Nanobody design against ATP synthase subunit delta

The surface that this nanobody covered was a mostly helical patch on ATP synthase subunit delta from a Bacteroidales bacterium, where hydrophobic side chains lay among charged and polar ones. All structures and binding effects described here were predicted by computation, and none was measured.

Target sequence: MNSTIISSRYARSLMDLAIEQNSLEKIGSDMSLIKKVCGENMILNAIMRNPNINIGSKKNIVRDLFGKEVDKLTLDFIILLIEKRRIVYLKEIANEFKNLYNIQKGIKVATIYVARSIENNAKDRIIHLLEKEFSCKIELIEKIDTSVIGGFKIVIDDKIYDASISKQLQQLKKSFAKNLYEKGF

Starting nanobody: QVQLQESGGGLVQAGGSLRLSCAKSGRTSGITGMGWFRQAPGKEREFVAAIHLSLGVTNYADSVKGRFTILRDKGMNTAYLQMNSLEPEDTAVYYCAAGSSFLARHWEKSFWGQGTQVTVSS

Folding the sequences together gives this model.
């Protein structure tokens, strides 16, 4: 069975339950936290993937780490993944849940590639322009890419939007290139 | 009662390093995590890092990730905060906390140390 199909089904099921219980924001926050902790701690991933560690022990570890921190629905969901031997898909499930959350909230994720970190005021201005252009909320993710010349490159929905979106984005792109030159980069 | 003794603070130049230490003693039953918070003048106390004592699972605030490392000793009575690449913005009183949390949340009912000053000069 394709891991994407499995992960999508679990993420959808969690989304549906979270909406039904009016706990979407809490569950979303919990899934982000669990993803972060698992991504930052290789030992936790090794424990969960180890077939020589029994299911009861894995559940106790999860209860100890997260039981006081997350909503009961979140904890029960993670325990279910352990019972079904699907905990190895946790990261993919969390990623899919974030995608479903963004769809539910009308949020588009925009990734901006820049040669040097940009100031928060400039980020806010870029977010505002994108929100106006796309008529939706934008979550902006900054990635440093030293090969970028002449300002920035924006990717939304797997499409590249460098200078073609609007005059306002074109003007902002030119302003970034000028500011970098004037600061002696 | 749990007693927390912090040490290792001081004055350091920007780009320098410090290691903070926090030892717990007394009735430590039920303590599963230790962590560090900091409070700069005029600002709210903010989470820095925490560690689950038995598993060694860690959690970092984004502002210190990659620069700070939280560690514990084999006896699980001492947590350390190795602070590298210090910047003036890291200047704060650093507080040790111990409780049943290792995440950024739910430290309100934890035990707290007295704090140790860290000052980073330019």
């Amino acid at each position: 069975m394709n891991s994407t199909i499995i992960s999508s089904r679990y993420a959808r099921s969690l989304m549906d339950l979270a909406i039904e219980q009016n706990s979407l924001e809490k569950i979303g926050s919990d899934m982000s936290l669990i993803k972060k902790v698992c991504g930052e701690n290789m030992i936790l991933n090794a424990i969960m993937r180890n077939p020589n560690i029994n299911i009861g022990s894995k559940k106790n570890i999860v209860r100890d780490l997260f039981g006081k921190e997350v909503d009961k629905l979140t904890l029960d969901f993670i325990i279910l993944l352990i019972e079904k031997r699907r905990i190895v898909y946790l990261k993919e499930i969390a990623n899919e849940f974030k995608n479903l959350y963004n769809i539910q909230k009308g949020i588009k994720v925009a990734t901006i590639y820049v040669a040097r970190s940009i100031e928060n005021n400039a980020k806010d201005r870029i977010i505002h322009l994108l929100e106006k252009e796309f008529s939706c909320k934008i979550e902006l993710i900054e990635k440093i890419d030293t090969s970028v010349i002449g300002g920035f490159k924006i990717v939304i929905d797997d499409k590249i939007y460098d200078a073609s979106i609007s005059k306002q984005l074109q003007q902002l792109k030119k302003s970034f290139a000028k500011n970098l030159y004037e600061k002696g980069f | 009662q749990v007693q927390l003794q912090e040490s290792g603070g001081g004055l350091v130049q920007a780009g320098g390093s410090l290691r903070l230490s926090c030892a717990k003693s007394g009735r430590t039953s039920g303590i599963t995590g230790m962590g560090w918070f900091r409070q700069a003048p005029g600002k709210e106390r903010e989470f820095v890092a925490a560690i689950h004592l038995s598993l060694g699972v860690t959690n970092y605030a984004d502002s210190v990730k990659g620069r700070f490392t939280i560690l514990r000793d084999k006896g699980m009575n001492t947590a350390y905060l190795q602070m590298n690449s210090l910047e003036p913005e890291d200047t704060a009183v650093y507080y040790c906390a111990a409780g049943s949390s290792f995440l950024a949340r739910h430290w309100e009912k934890s035990f707290w140390g007295q704090g140790t000053q860290v000052t980073v000069s330019s």

Numbering runs sequentially along each chain, without an antibody numbering scheme. Every mutation was made in the nanobody and judged against the best design so far, called the current lead. At the start, CDR2 lay against the target's N41, D64 and L65, while CDR3 reached its L33, V37, K68 and E69.

Trial 1 made V57I in CDR2, where valine packed against the target's N41 and L65. Predicted binding was unchanged, so the starting design remained the current lead. Isoleucine also reached target L44, but the extra methyl group apparently added little.

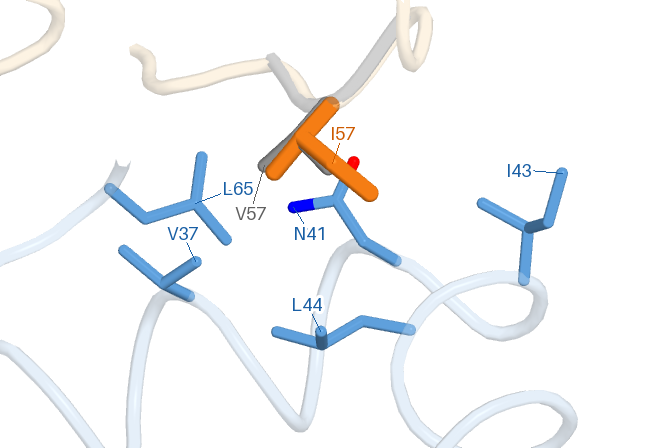
V57I near target N41, L44 and L65, with the old side chain gray, the new one orange and target residues blue. In every panel, a dashed line is a polar contact in that particular model; a bond that most other predictions lack is treated as absent in the text.

In trial 2, S100N replaced a CDR3 serine that rested against target K68 and hydrogen-bonded to it. Predicted affinity held steady. Asparagine kept the hydrogen bond without the packing, suggesting that either small polar residue could serve.

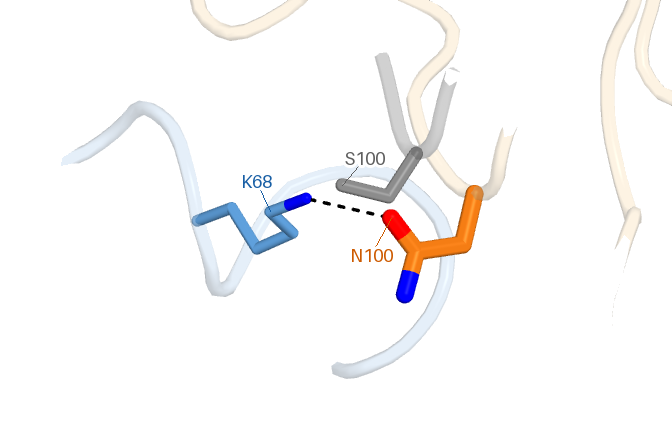
S100N beside target K68.

Trial 3 tried H106W at a CDR3 histidine lying against target E69. This left predicted binding much the same. Tryptophan hydrogen-bonded to E69 through its backbone, an interaction that needs no large ring.

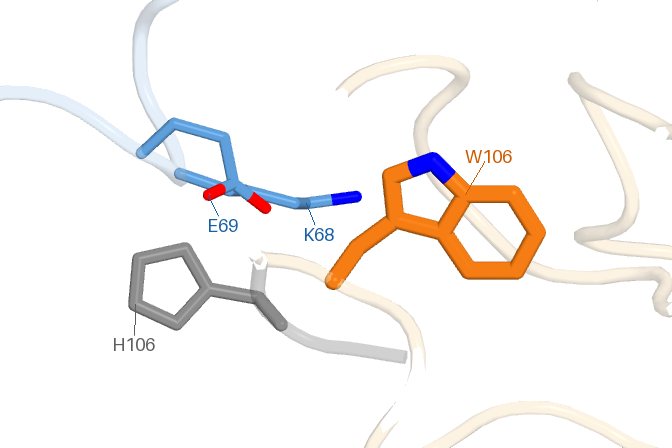
H106W with target K68 and E69.

Trial 4 combined G56D+L103R. The CDR2 glycine only grazed target N41, while the CDR3 leucine packed against target L33 and E69. Predicted affinity decreased sharply, and no reliable bound arrangement emerged. Burying arginine among hydrophobic residues may have been costly, but replacing flexible glycine with aspartate could also have been responsible.

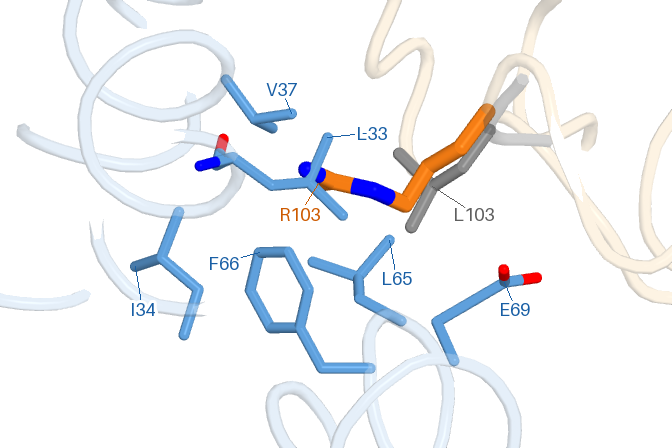
L103R, overlaid on the earlier design's pose, near target L33, V37, L65 and F66.

Trial 5 introduced S101L in CDR3, where serine hydrogen-bonded to target E69. Predicted binding was greatly reduced, and the nanobody could not be placed with confidence. Leucine cannot offer that bond and probably made a poor neighbor for the carboxylate.

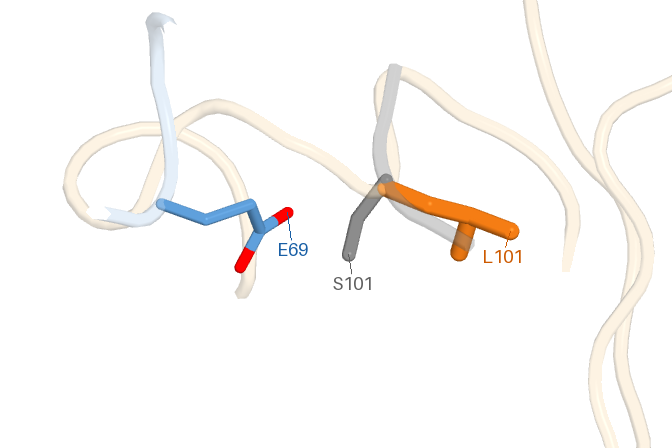
S101L, overlaid on the earlier design's pose, beside target E69.

Trial 6 reversed a CDR3 charge with R105D. The arginine had a salt bridge to target D30 and hydrogen bonds to target S29 and the E69 backbone, though it lay near the positive K26. Predicted affinity was essentially unchanged. Aspartate gave up those bonds and sat against the similarly charged E69, so the arginine's network seemed dispensable.

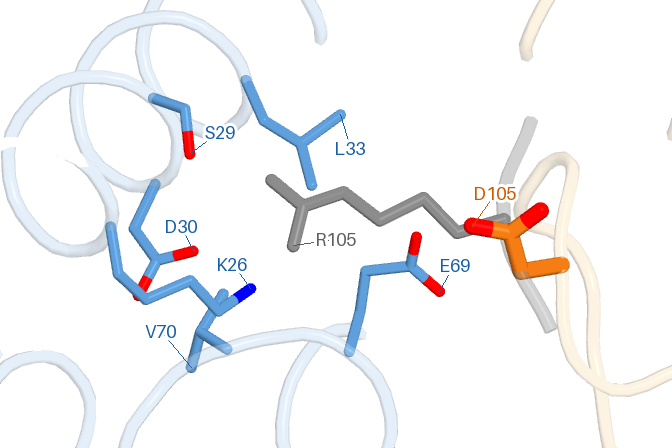
R105D among target K26, S29, D30 and E69.

In trial 7, L103M altered the leucine that contacted target L33 and E69. Predicted binding stayed level. Flexible methionine additionally reached target V37 and F66, but touching more residues brought no evident benefit.

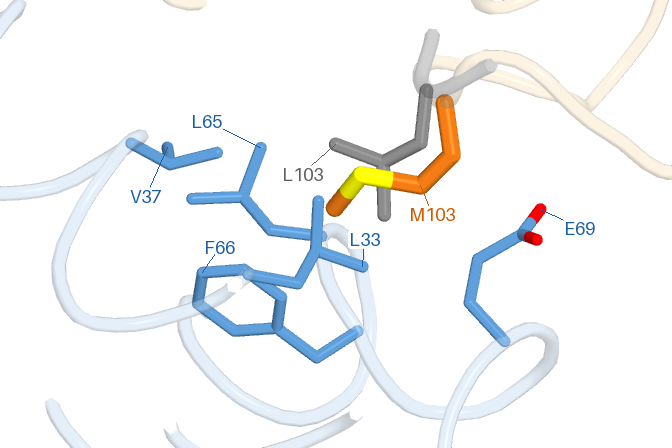
L103M with target L33, V37, F66 and E69.

Trial 8 made S54R at a CDR2 serine with no lasting target contact. Predicted affinity increased, and this variant became the current lead. The long, positive side chain formed a salt bridge with target D64, the likely source of the gain. CDR3 contacts shifted too: the nanobody's R105 switched its salt bridge from target D30 to E69, and its S101 lost the bond to E69.

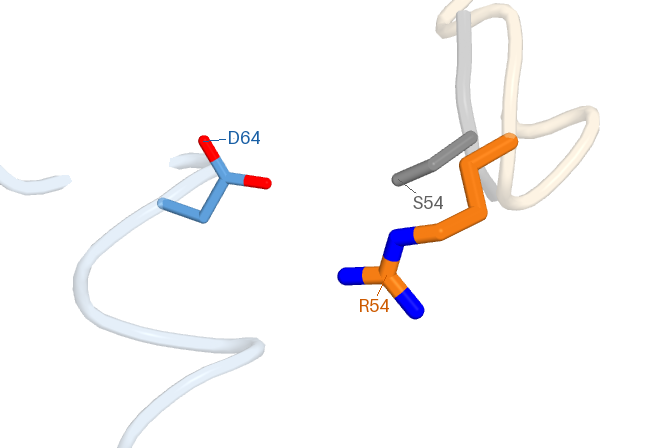
S54R beside target D64.

Trial 9 placed L103W on this new background, replacing the leucine against target L33 and E69. There was no appreciable change in predicted binding. Tryptophan spread over target V37, L65 and F66 as well and hydrogen-bonded to the L65 backbone. The contacts did not explain why this brought no gain.

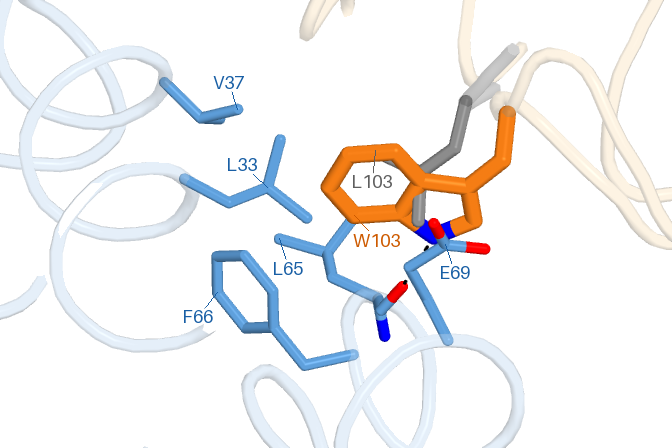
L103W with target L33, V37, L65, F66 and E69.

Trial 10 changed the same leucine, still against target L33 and E69, through L103I. Predicted affinity was similar, and leucine stayed. Isoleucine added target F66, while neighboring polar contacts reverted toward their starting pattern. This version of the loop seemed to accept several hydrophobic shapes.

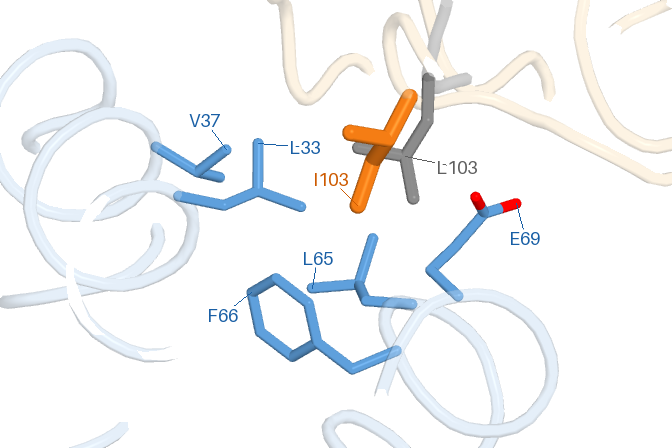
L103I near target L33, F66 and E69.

In trial 11, F102P replaced a CDR3 phenylalanine packed against target V37 and L65. Predicted binding was improved, and the mutation joined S54R in the current lead. Proline itself only brushed the target, but the nanobody's L103 moved from target L33 onto L65 and F66, and its S101 regained the bond to E69. Proline restricts the backbone and may have favored a loop shape that seated its neighbors better.

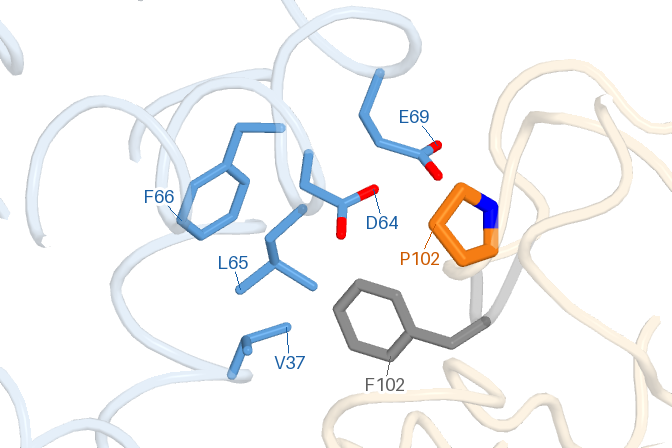
F102P near target V37, D64, L65 and E69.

Trial 12 paired L55S+S101R. The CDR2 leucine packed against target I61, and the CDR3 serine hydrogen-bonded to target E69. Predicted affinity increased, so both were carried forward. S55 kept the I61 contact, while R101 lay along target K68 and formed a salt bridge with E69. The nanobody's T32 and H52 gained packing on target D64 and I61, respectively, although its N59 and Y60 lost hydrogen bonds to target K36. The new charge pair plausibly helped, but this trial could not apportion the credit.

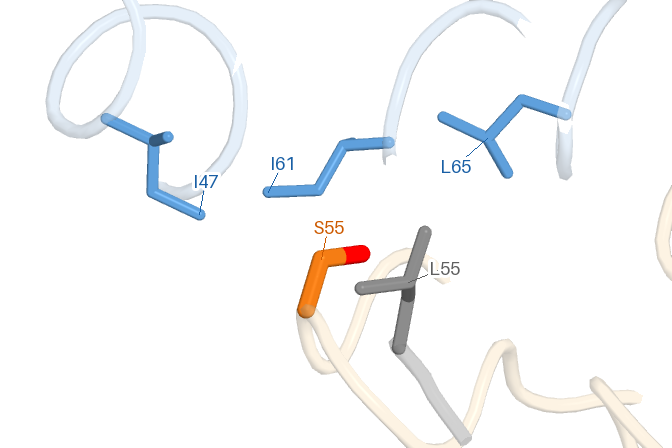
L55S with target I47, I61 and L65.

Trial 13 made R101L+R105K. The first arginine contacted target K68 and E69, and the second lay near the positive target K36. The result was a steep decrease in predicted affinity, with no dependable model of the complex. Since R105K preserved charge and leucine at 101 had already fared badly alone, R101L was the likelier cause, though it was not isolated here.

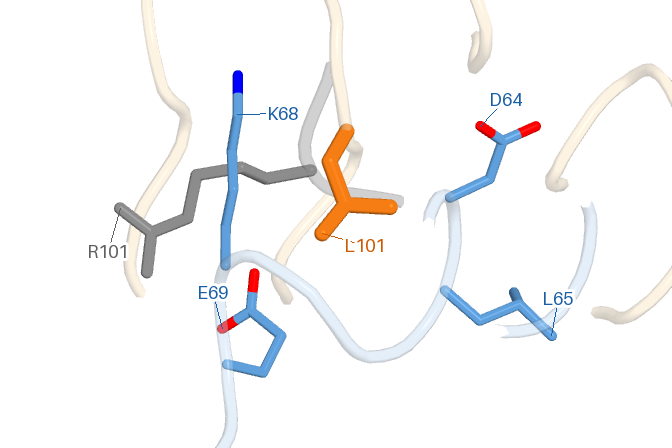
R101L, overlaid on the earlier design's pose, near target K68 and E69.

Trial 14 used S55A to remove the hydroxyl from the serine against target I61. Predicted binding was strongly reduced. Alanine still touched I61, but the nanobody's H52 no longer did. Serine may have supported the local CDR2 shape, although the contacts hardly accounted for so large a loss.

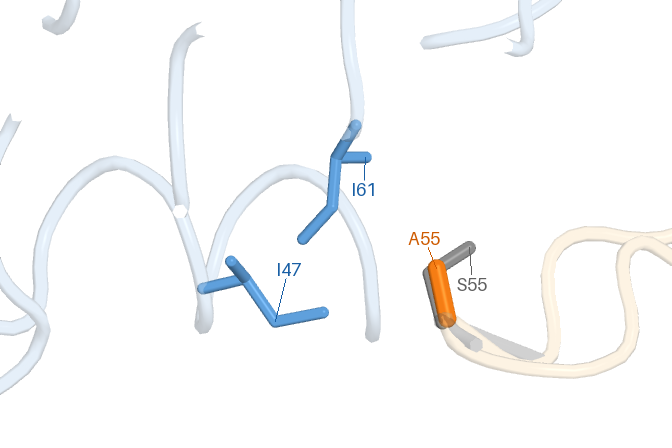
S55A beside target I47 and I61.

In trial 15, R101P replaced the arginine that lay along target K68 and paired with E69. Predicted affinity decreased greatly. Proline retained the K68 packing but lost the salt bridge, and the nanobody's S100 lost its hydrogen bond to K68. Like leucine, proline offered E69 no polar partner, and consecutive prolines may also have strained the loop.

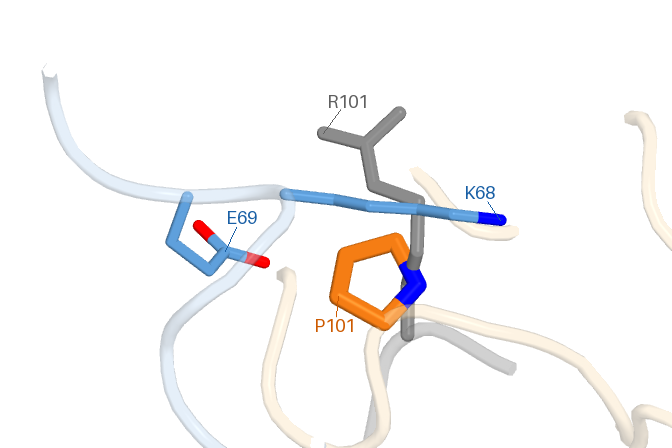
R101P with target K68 and E69.

Trial 16 tested G56R at the glycine that skimmed target N41 and I43. Predicted binding was unaffected, and glycine was retained. Arginine made equally faint contact, probably because its side chain pointed toward solvent.

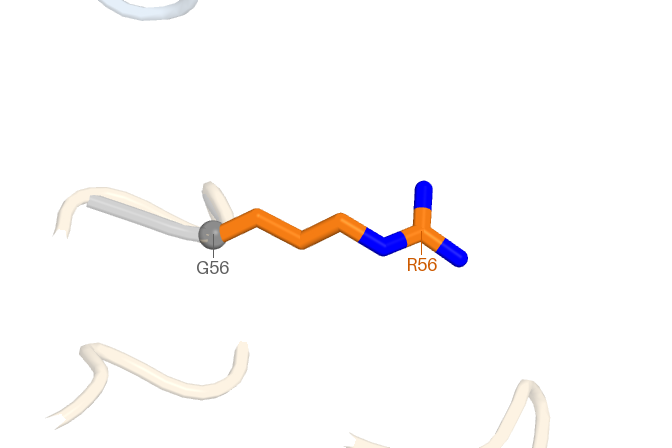
G56R, with no target residue close enough to be drawn.

Trial 17 made L103F, with leucine now packed against target V37, L65 and F66. A large decrease in predicted affinity followed. Phenylalanine lost the F66 contact, and the salt bridge between nanobody R54 and target D64 disappeared. Tryptophan had been tolerated earlier, so size alone was an unlikely explanation. The loop containing P102 may have left less freedom to accommodate a rigid ring.

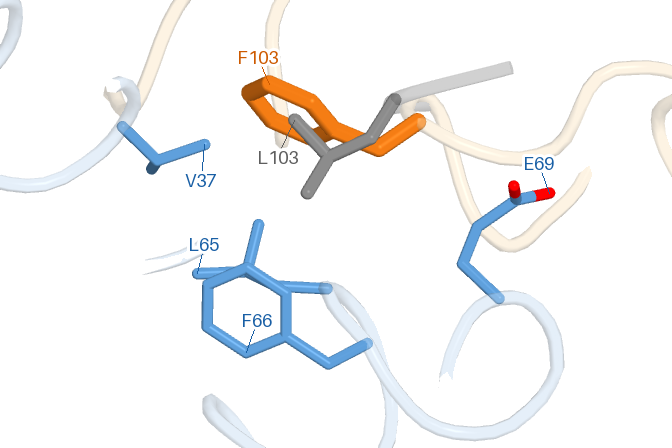
L103F with target V37, L65 and F66.

Trial 18 applied R101S, restoring the original serine in place of the arginine contacting target K68 and E69. Predicted binding was reduced, though less severely than with proline. Serine touched K68 but made no bond to E69, and new packing of nanobody A104 on E69 did not compensate. This single reversal supported a contribution from the arginine, probably through its salt bridge.

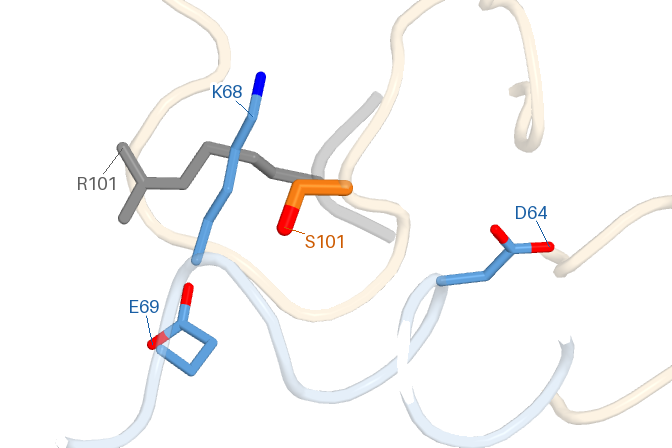
R101S near target D64, K68 and E69.

The best design overall was therefore the one from trial 12, carrying S54R+L55S+S101R+F102P. Its predicted binding was greatly improved over the start, and its interface was modelled with confidence.

Final nanobody: QVQLQESGGGLVQAGGSLRLSCAKSGRTSGITGMGWFRQAPGKEREFVAAIHLRSGVTNYADSVKGRFTILRDKGMNTAYLQMNSLEPEDTAVYYCAAGSRPLARHWEKSFWGQGTQVTVSS

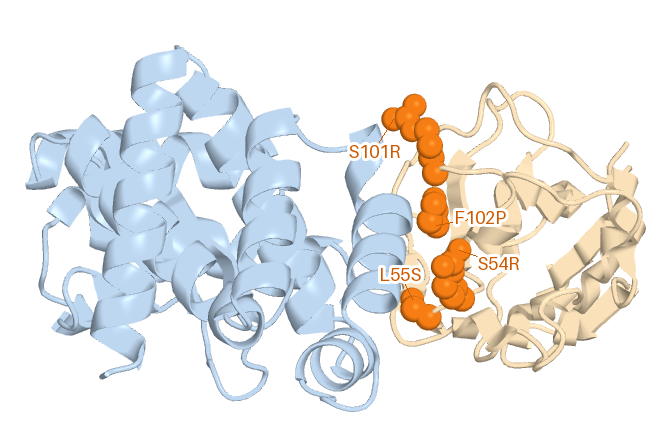
The final complex, with the target pale blue, the nanobody pale orange and side chains that differ from the start as orange spheres.

For this target, the predictions favored a hydrophobic center flanked by charge pairs. Arginines at nanobody positions 54 and 101 met the target's D64 and E69, while leucine at 103 covered its V37, L65 and F66. Proline was preferred over phenylalanine at 102, and serine over alanine at 55, perhaps for loop shape. The nanobody's H52, T58 and framework K65 bonded to target D64, N41 and E40, respectively, but were never varied.

The predictions argued against leucine or proline at 101 and, in the loop containing P102, phenylalanine at 103. G56D+L103R was also disfavored as a pair. Single mutations at 56, 57, 100, 105 and 106 made little difference, and extra hydrophobic contact alone did not increase predicted affinity.